The surface this nanobody covers has two parts: a helical face that mixes hydrophobic and charged side chains, and a neighbouring stretch of beta sheet that includes the end of the chain. It belongs to a DUF493 domain-containing protein from Flavobacteriia.

Here is the target: MSEENKNQEQKTEEFYIKLKEELNKVEEFPKDFTYKFILPTDNQKIAELKKVFDGARAQFQNRESKNGKYTSITAVIYALDADQVIHYYKKAGEIEGIIML

And here is the starting nanobody: DVQLVESGGGLVQPGGSLRLSCAASGFIFNRLIMGWFRQAPGKEREFIGAIEALSDTTYYAISERGRFTISRDNSKNTLYLQMNSLRPEDTAVYYCAAANGLTSNPRNPEEYYYWGQGTLVTVSS

Predicted structure:
């Protein structure tokens, strides 16, 4: 495993640790939690993202950019705690090209 | 929608200082990596530096070490670039940009999905 790969894996772990701390500071769970994602407009990737949330009974709203190159996807779930929120962030983050807002 | 708007550019004498601002909206401000780039006429966009998601950790292009400082104010959703000891070679359009908080290569402009319109900095006597 290269030095750069080890550093990226550590940065990913640190990102989610900090995200959990931030969520616990600014959110009061349980609550309806809103994710915002941006993807290149690609039906397969959009379907992959929606499949991430199959167990969460998510409500989705999609909006294409004016030129159609990107799709904004809003997902709302009833989140029990920050760990649940992070679970779905981690799975969504595996989708190539995704921006998590 | 995500919006990034730079301001603070202008004409400055060599050796002078300038602080650029980037007002951000449409996302949770500290969740993305925020970067500064510049582009001189006829050249590629050049990485200046970035600030990590969810922290105050910054890093810079080696060439800009010691002269430029990146900071942010989460309460104002604003990213800053403090530029000191300016030289004519710093003349460029300066851009702020945002990338996924998990990107593996924040020095590469292709990793950034959102860009401001740019603000012109001219360093001339």
């Amino acid at each position: 495993m290269s030095e750069e790969n080890k550093n990226q894996e550590q940065k990913t772990e640190e990102f989610y640790i900090k995200l959990k701390e931030e969520l616990n500071k600014v959110e009061e769970f349980p609550k309806d939690f809103t994710y915002k994602f941006i993807l290149p407009t690609d039906n397969q990737k959009i379907a992959e993202l929606k499949k991430v949330f199959d167990g969460a009974r998510a409500q989705f709203q999609n909006r294409e950019s004016k030129n159609g190159k990107y799709t904004s996807i809003t997902a709302v779930i009833y989140a029990l705690d920050a760990d649940q929120v992070i679970h779905y962030y981690k799975k969504a983050g595996e989708i190539e090209g995704i921006i998590m807002l | 929608d995500v919006q990034l708007v730079e301001s603070g550019g202008g004409l400055v004498q060599p050796g002078g200082s300038l602080r650029l601002s980037c007002a951000a909206s449409g996302f949770i401000f500290n969740r993305l990596i925020m970067g500064w780039f510049r582009q001189a006429p006829g050249k590629e966009r050049e990485f200046i530096g970035a600030i990590e998601a969810l922290s105050d950790t910054t890093y810079y292009a080696i060439s800009e070490r010691g002269r430029f400082t990146i900071s942010r104010d989460n309460s104002k959703n604003t990213l800053y670039l403090q530029m000191n000891s300016l030289r004519p070679e710093d003349t460029a359009v300066y851009y702020c940009a945002a990338a996924n908080g998990l990107t593996s290569n924040p020095r590469n402009p292709e990793e950034y999905y959102y860009w401001g319109q740019g603000t012109l900095v001219t360093v001339s006597s």

Every structure and outcome here comes from computation, with nothing measured in an assay. Residues are numbered sequentially along each chain, without an antibody numbering scheme.

At the start, the binder's Ala53, Leu54 and Leu102 gather around target Phe15, while its Phe27 and Leu32 rest on target Leu101. Each variant is made from the best design so far, which I call the parent.

The sequence containing serine 55 to glutamine and tyrosine 113 to arginine is predicted to bind more loosely. In the parent, Ser55 in CDR2 lies against target Lys18, and Tyr113 in CDR3 against target Ile99. The variant cannot be placed reliably, so I can't say which substitution does the harm.

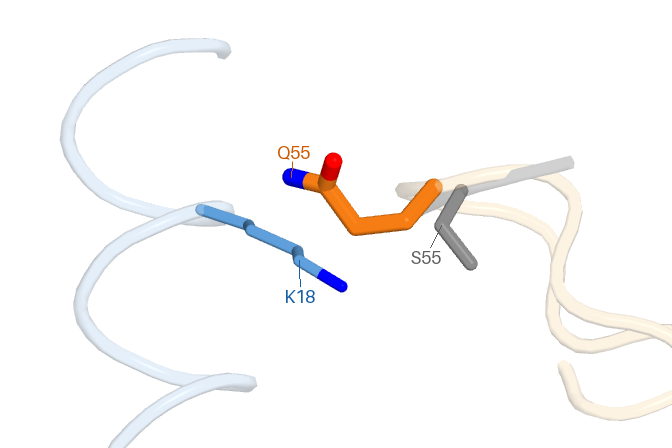
Serine 55 to glutamine beside target Lys18, laid onto the parent's pose, with the old side chain gray, the new one orange and the target blue. The close-ups each come from a single predicted structure, whose polar contacts are dashed; the text counts only contacts that most of the models share.

With asparagine 100 to aspartate and serine 104 to lysine, the modelled grip is tighter than before. In CDR3, Asn100 hydrogen-bonds to the backbone of target Ile98; Asp100 bonds instead to the backbone of target Met100 and leans on Ile99. Lys104 settles against target Gln8, which the shorter serine only grazes. Either change could be responsible, and both go forward.

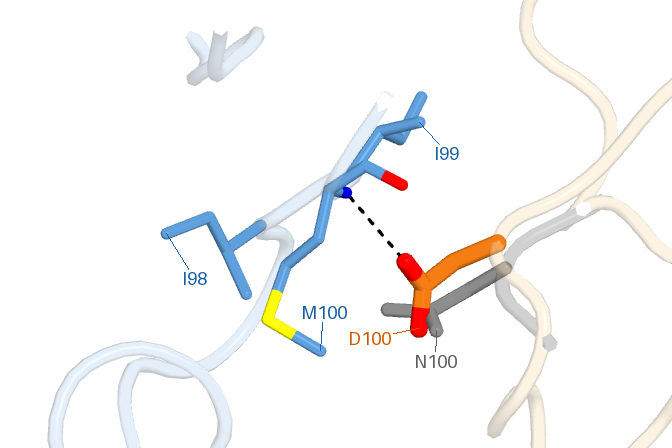
Asparagine 100 to aspartate, with target Ile98, Ile99 and Met100.

Under aspartate 100 to phenylalanine and tyrosine 113 to lysine, the interface is expected to become far weaker. No dependable pose emerges. Phenylalanine's side chain cannot make the aspartate's hydrogen bond, and lysine removes a ring that rests on target Tyr70 and Ile99, so both are plausible causes.

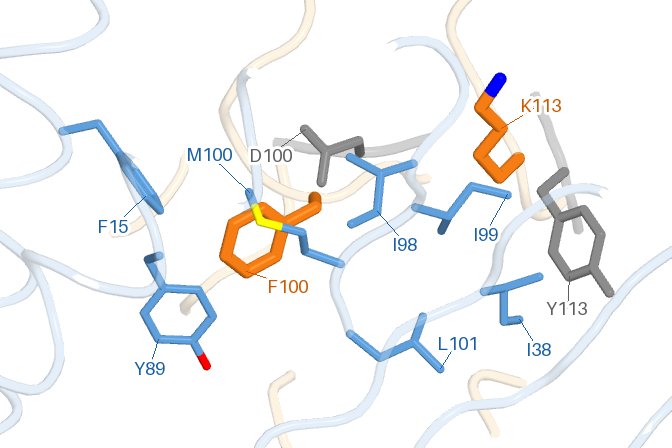
Aspartate 100 to phenylalanine and tyrosine 113 to lysine, with target residues including Ile38, Ile99 and Met100.

I'd call asparagine 30 to serine neutral for predicted binding. Either side chain in this CDR1 position just brushes target Glu22. Some packing appears elsewhere, including binder Tyr114 on target Leu101, while binder Glu52 loses its salt bridge to target Lys11. These shifts may cancel, and the parent stays.

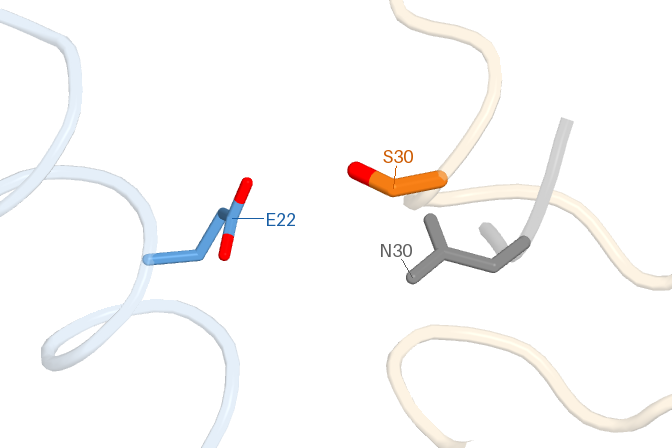
Asparagine 30 to serine, with target Glu22.

The binder with leucine 32 to threonine and leucine 54 to valine is predicted to underperform the parent. Leu32 sits on target Leu101, and Leu54 spans target Phe15, Lys18 and Leu19. Valine may be too short for that helical patch, but the variant's placement is uncertain and the two effects can't be separated.

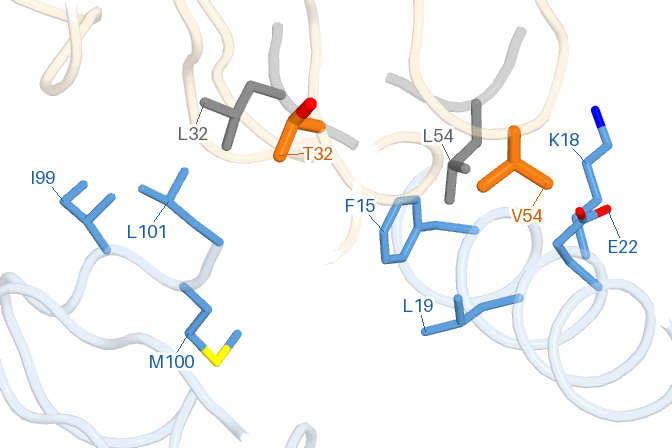
Leucine 54 to valine and leucine 32 to threonine, with target residues including Phe15, Leu19 and Leu101.

The thing to know about asparagine 30 to serine with leucine 32 to alanine is that the pair strengthens the computed interaction. Ala32 hardly reaches target Leu101, yet Ser30 now hydrogen-bonds to target Glu22, and binder Ile28 meets target Phe33. Binder Arg31 trades its hydrogen bond to target Tyr89 for packing there and a bond to the target's Met100 backbone. The salt bridge to target Lys11 goes again.

Since the serine alone is neutral, the alanine makes the difference, at least alongside it, perhaps by letting CDR1 settle closer. Both substitutions are kept.

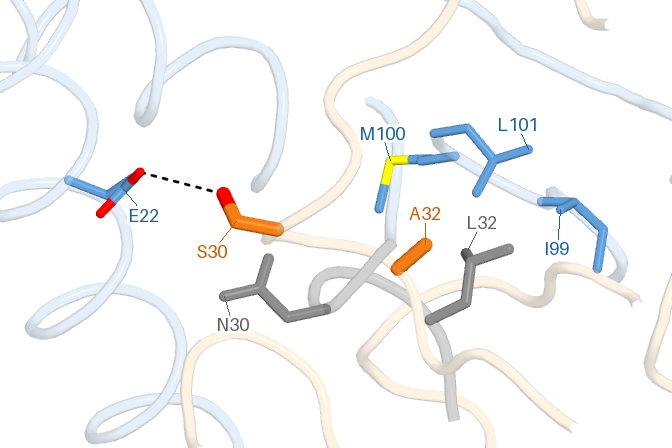
Leucine 32 to alanine and asparagine 30 to serine, with target Glu22 and Ile99 through Leu101.

The sequence containing phenylalanine 27 to tryptophan and serine 30 to lysine binds far more loosely in the prediction, with no trustworthy pose. Lysine might seem a natural partner for target Glu22, but it may be too long to replace the serine's hydrogen bond. Tryptophan could also crowd target Leu101, where Phe27 rests.

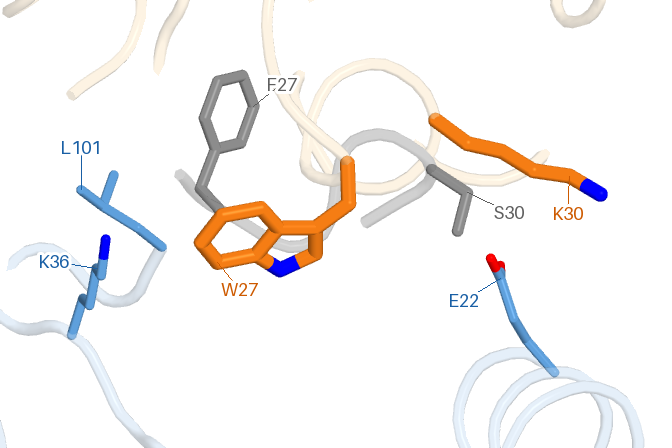
Serine 30 to lysine and phenylalanine 27 to tryptophan, with target Glu22, Lys36 and Leu101.

With isoleucine 28 to leucine and aspartate 100 to arginine, the predicted grip is much looser than before. Leucine reshapes the side chain touching target Phe33, and arginine puts a long cation where a short anion bonds to the target's Met100 backbone. The new contacts are unresolved. I suspect position 100, since phenylalanine there also accompanies a large loss, though neither change is made alone.

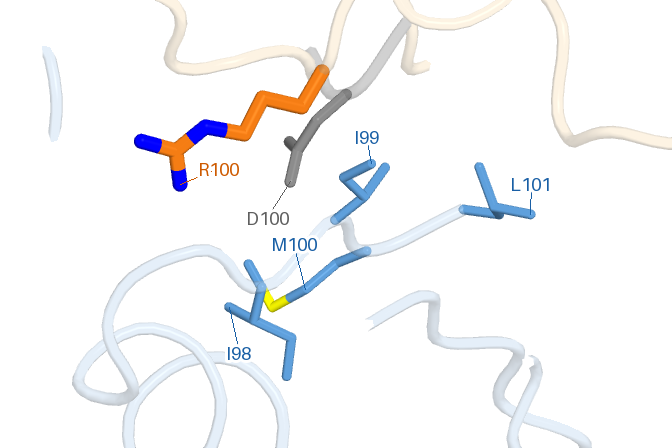
Aspartate 100 to arginine, with target Ile98 through Leu101.

Under alanine 32 to leucine and lysine 104 to threonine, the modelled interface becomes much weaker, and the binder finds no convincing position. Restoring leucine beside target Leu101 may undo the CDR1 rearrangement, while threonine may fall short of target Gln8, which the lysine reaches.

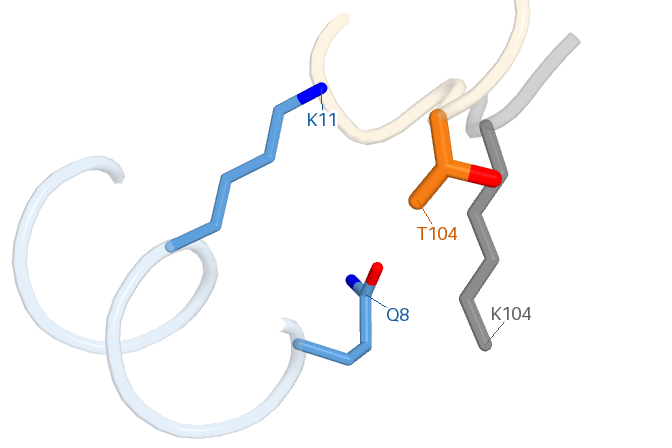
Lysine 104 to threonine, with target Gln8 and Lys11.

I'd call leucine 54 to phenylalanine a winner for predicted binding. The ring touches the same target residues as the leucine: Phe15, Lys18, Leu19 and Glu22. It probably covers them more fully, including the carbon stems of the charged side chains. Binder Arg31 also regains its hydrogen bond to target Tyr89. This variant becomes the parent.

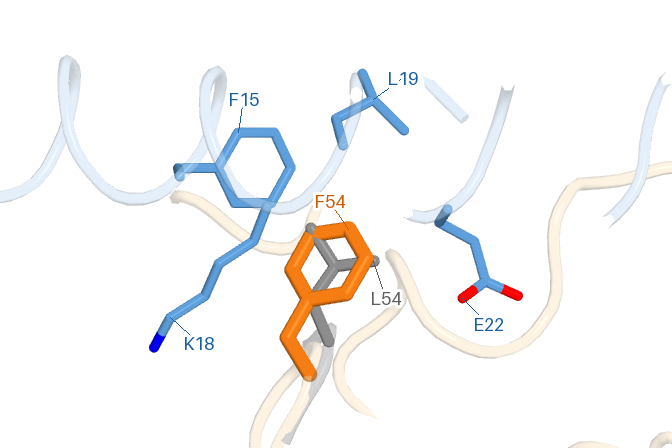
Leucine 54 to phenylalanine, with target Phe15, Lys18, Leu19 and Glu22.

The binder with asparagine 105 to arginine and glutamate 110 to aspartate roughly matches the parent in computed binding. Neither CDR3 position keeps a consistent contact with the target, before or after, which probably explains the indifference. Neither substitution is kept.

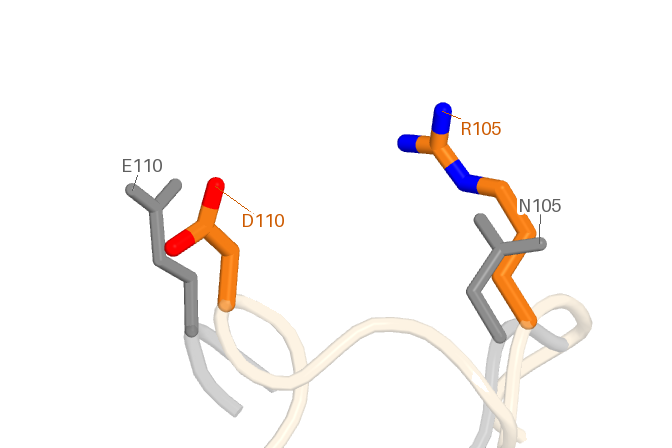
Asparagine 105 to arginine and glutamate 110 to aspartate, with no target residue near enough to draw.

The thing to know about glycine 26 to threonine is that it greatly weakens the predicted interaction. Gly26 only skims target Lys36, and threonine makes no lasting contact. The larger change is next door: binder Phe27 comes off target Leu101, and binder Ile28 off target Leu23. Glycine allows backbone angles that threonine resists, so I infer that it helps shape CDR1.

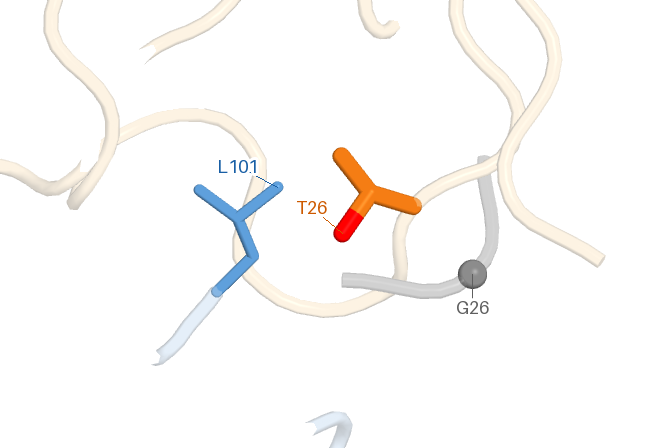
Glycine 26 to threonine, with target Leu101.

The sequence containing arginine 31 to valine and alanine 99 to tyrosine is expected to bind far more loosely. Besides making its hydrogen bonds, Arg31 lies against target Phe15, Leu19, Tyr89 and Leu101. Valine may leave that site underfilled, and tyrosine may not fit where binder Ala99 grazes target Leu101. Without a reliable pose, both remain guesses.

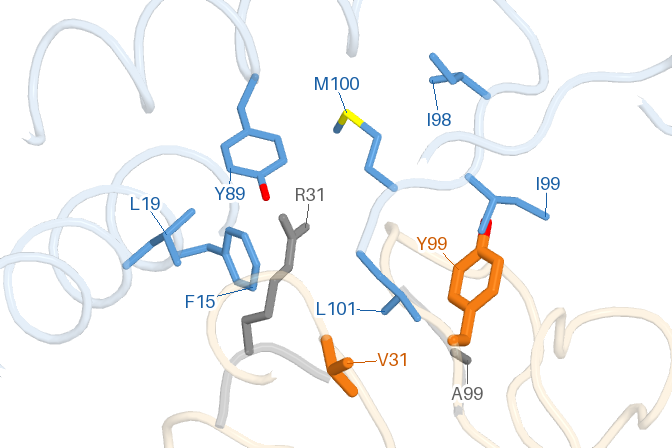
Arginine 31 to valine and alanine 99 to tyrosine, laid onto the parent's pose, with target residues including Phe15, Tyr89 and Leu101.

With glutamate 110 to aspartate alone, the modelled grip is about as tight as before. Neither acid engages the target steadily. Binder Ile28 slips off target Phe33 at no evident cost, and the parent is unchanged.

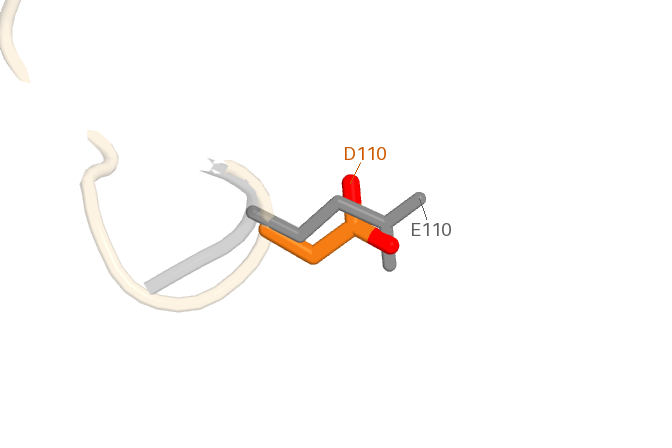
Glutamate 110 to aspartate, with no target residue near enough to draw.

Under arginine 31 to glycine, the predicted interface becomes weaker. The arginine's packing and hydrogen bonds give way to a faint touch on target Phe15. Binder Ala53 gains contact with that ring, while binder Ile28 leaves target Phe33. Emptying the hydrophobic site is the likely cost.

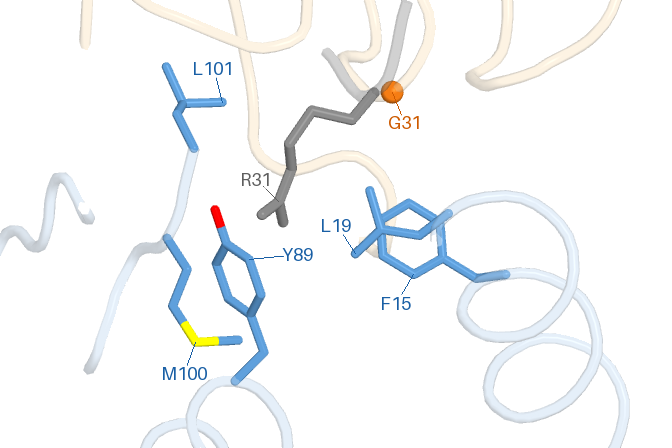
Arginine 31 to glycine, with target Phe15, Leu19, Tyr89, Met100 and Leu101.

I'd call arginine 31 to methionine with tyrosine 113 to glycine a winner for computed binding. Methionine gives up the hydrogen bonds but keeps the packing on target Phe15, Leu19, Tyr89 and Leu101, plausibly filling the site without burying a charge. Tyr113 rests on target Ile38 and Tyr70, whereas glycine only skirts Ile38 and Ile99. Binder Ala53 and Asp100 gain packing on target Phe15 and Ile99, respectively. I can't divide the credit, and both substitutions are kept.

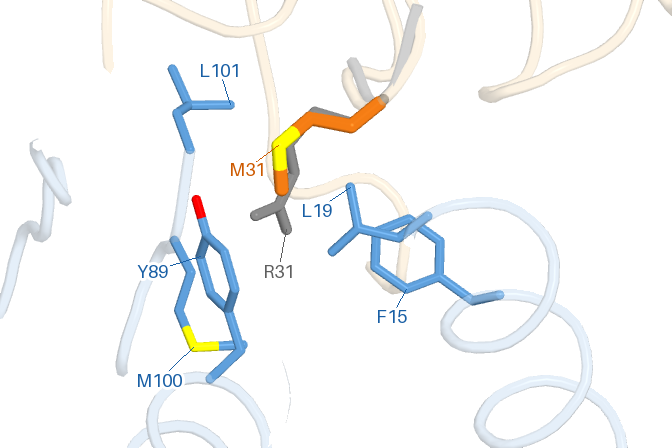
Arginine 31 to methionine, with target Phe15, Leu19, Tyr89, Met100 and Leu101.

That variant is the best overall, predicted to bind far better than the start. It carries Ser30, Met31, Ala32, Phe54, Asp100, Lys104 and Gly113.

Here is its sequence: DVQLVESGGGLVQPGGSLRLSCAASGFIFSMAIMGWFRQAPGKEREFIGAIEAFSDTTYYAISERGRFTISRDNSKNTLYLQMNSLRPEDTAVYYCAAADGLTKNPRNPEEYGYWGQGTLVTVSS

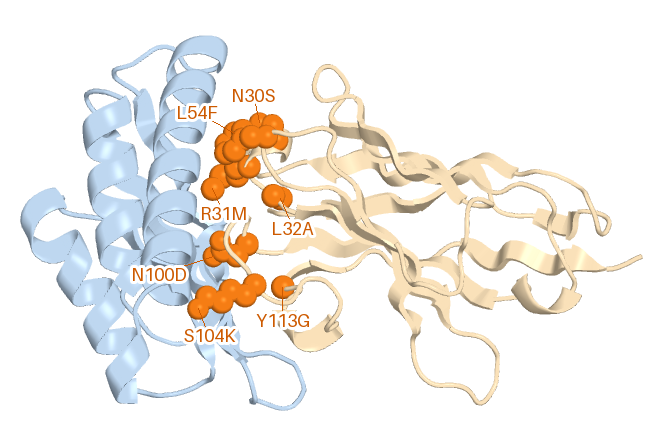
The whole final complex, with the target pale blue, the binder pale orange and the side chains that differ from the start as orange spheres.

So what does this target want? The predictions favor hydrophobic cover around its Phe15, supplied by a long, flexible side chain at binder position 31, an aromatic ring at 54, and Leu102, which is never varied. Binder Phe27 and Tyr114 cover target Leu101. For polar contacts, the favored designs have serine at 30 bonding to target Glu22 and aspartate at 100 bonding to the target's Met100 backbone, with lysine at 104 lying against target Gln8.

They also favor room for CDR1, with glycine at binder position 26 and alanine at 32. The clearest things to avoid are threonine at 26 and stripping away the side chain at 31. Bulky replacements at 100 and positive charges at 113 look unfavorable too, although that evidence comes only from paired substitutions.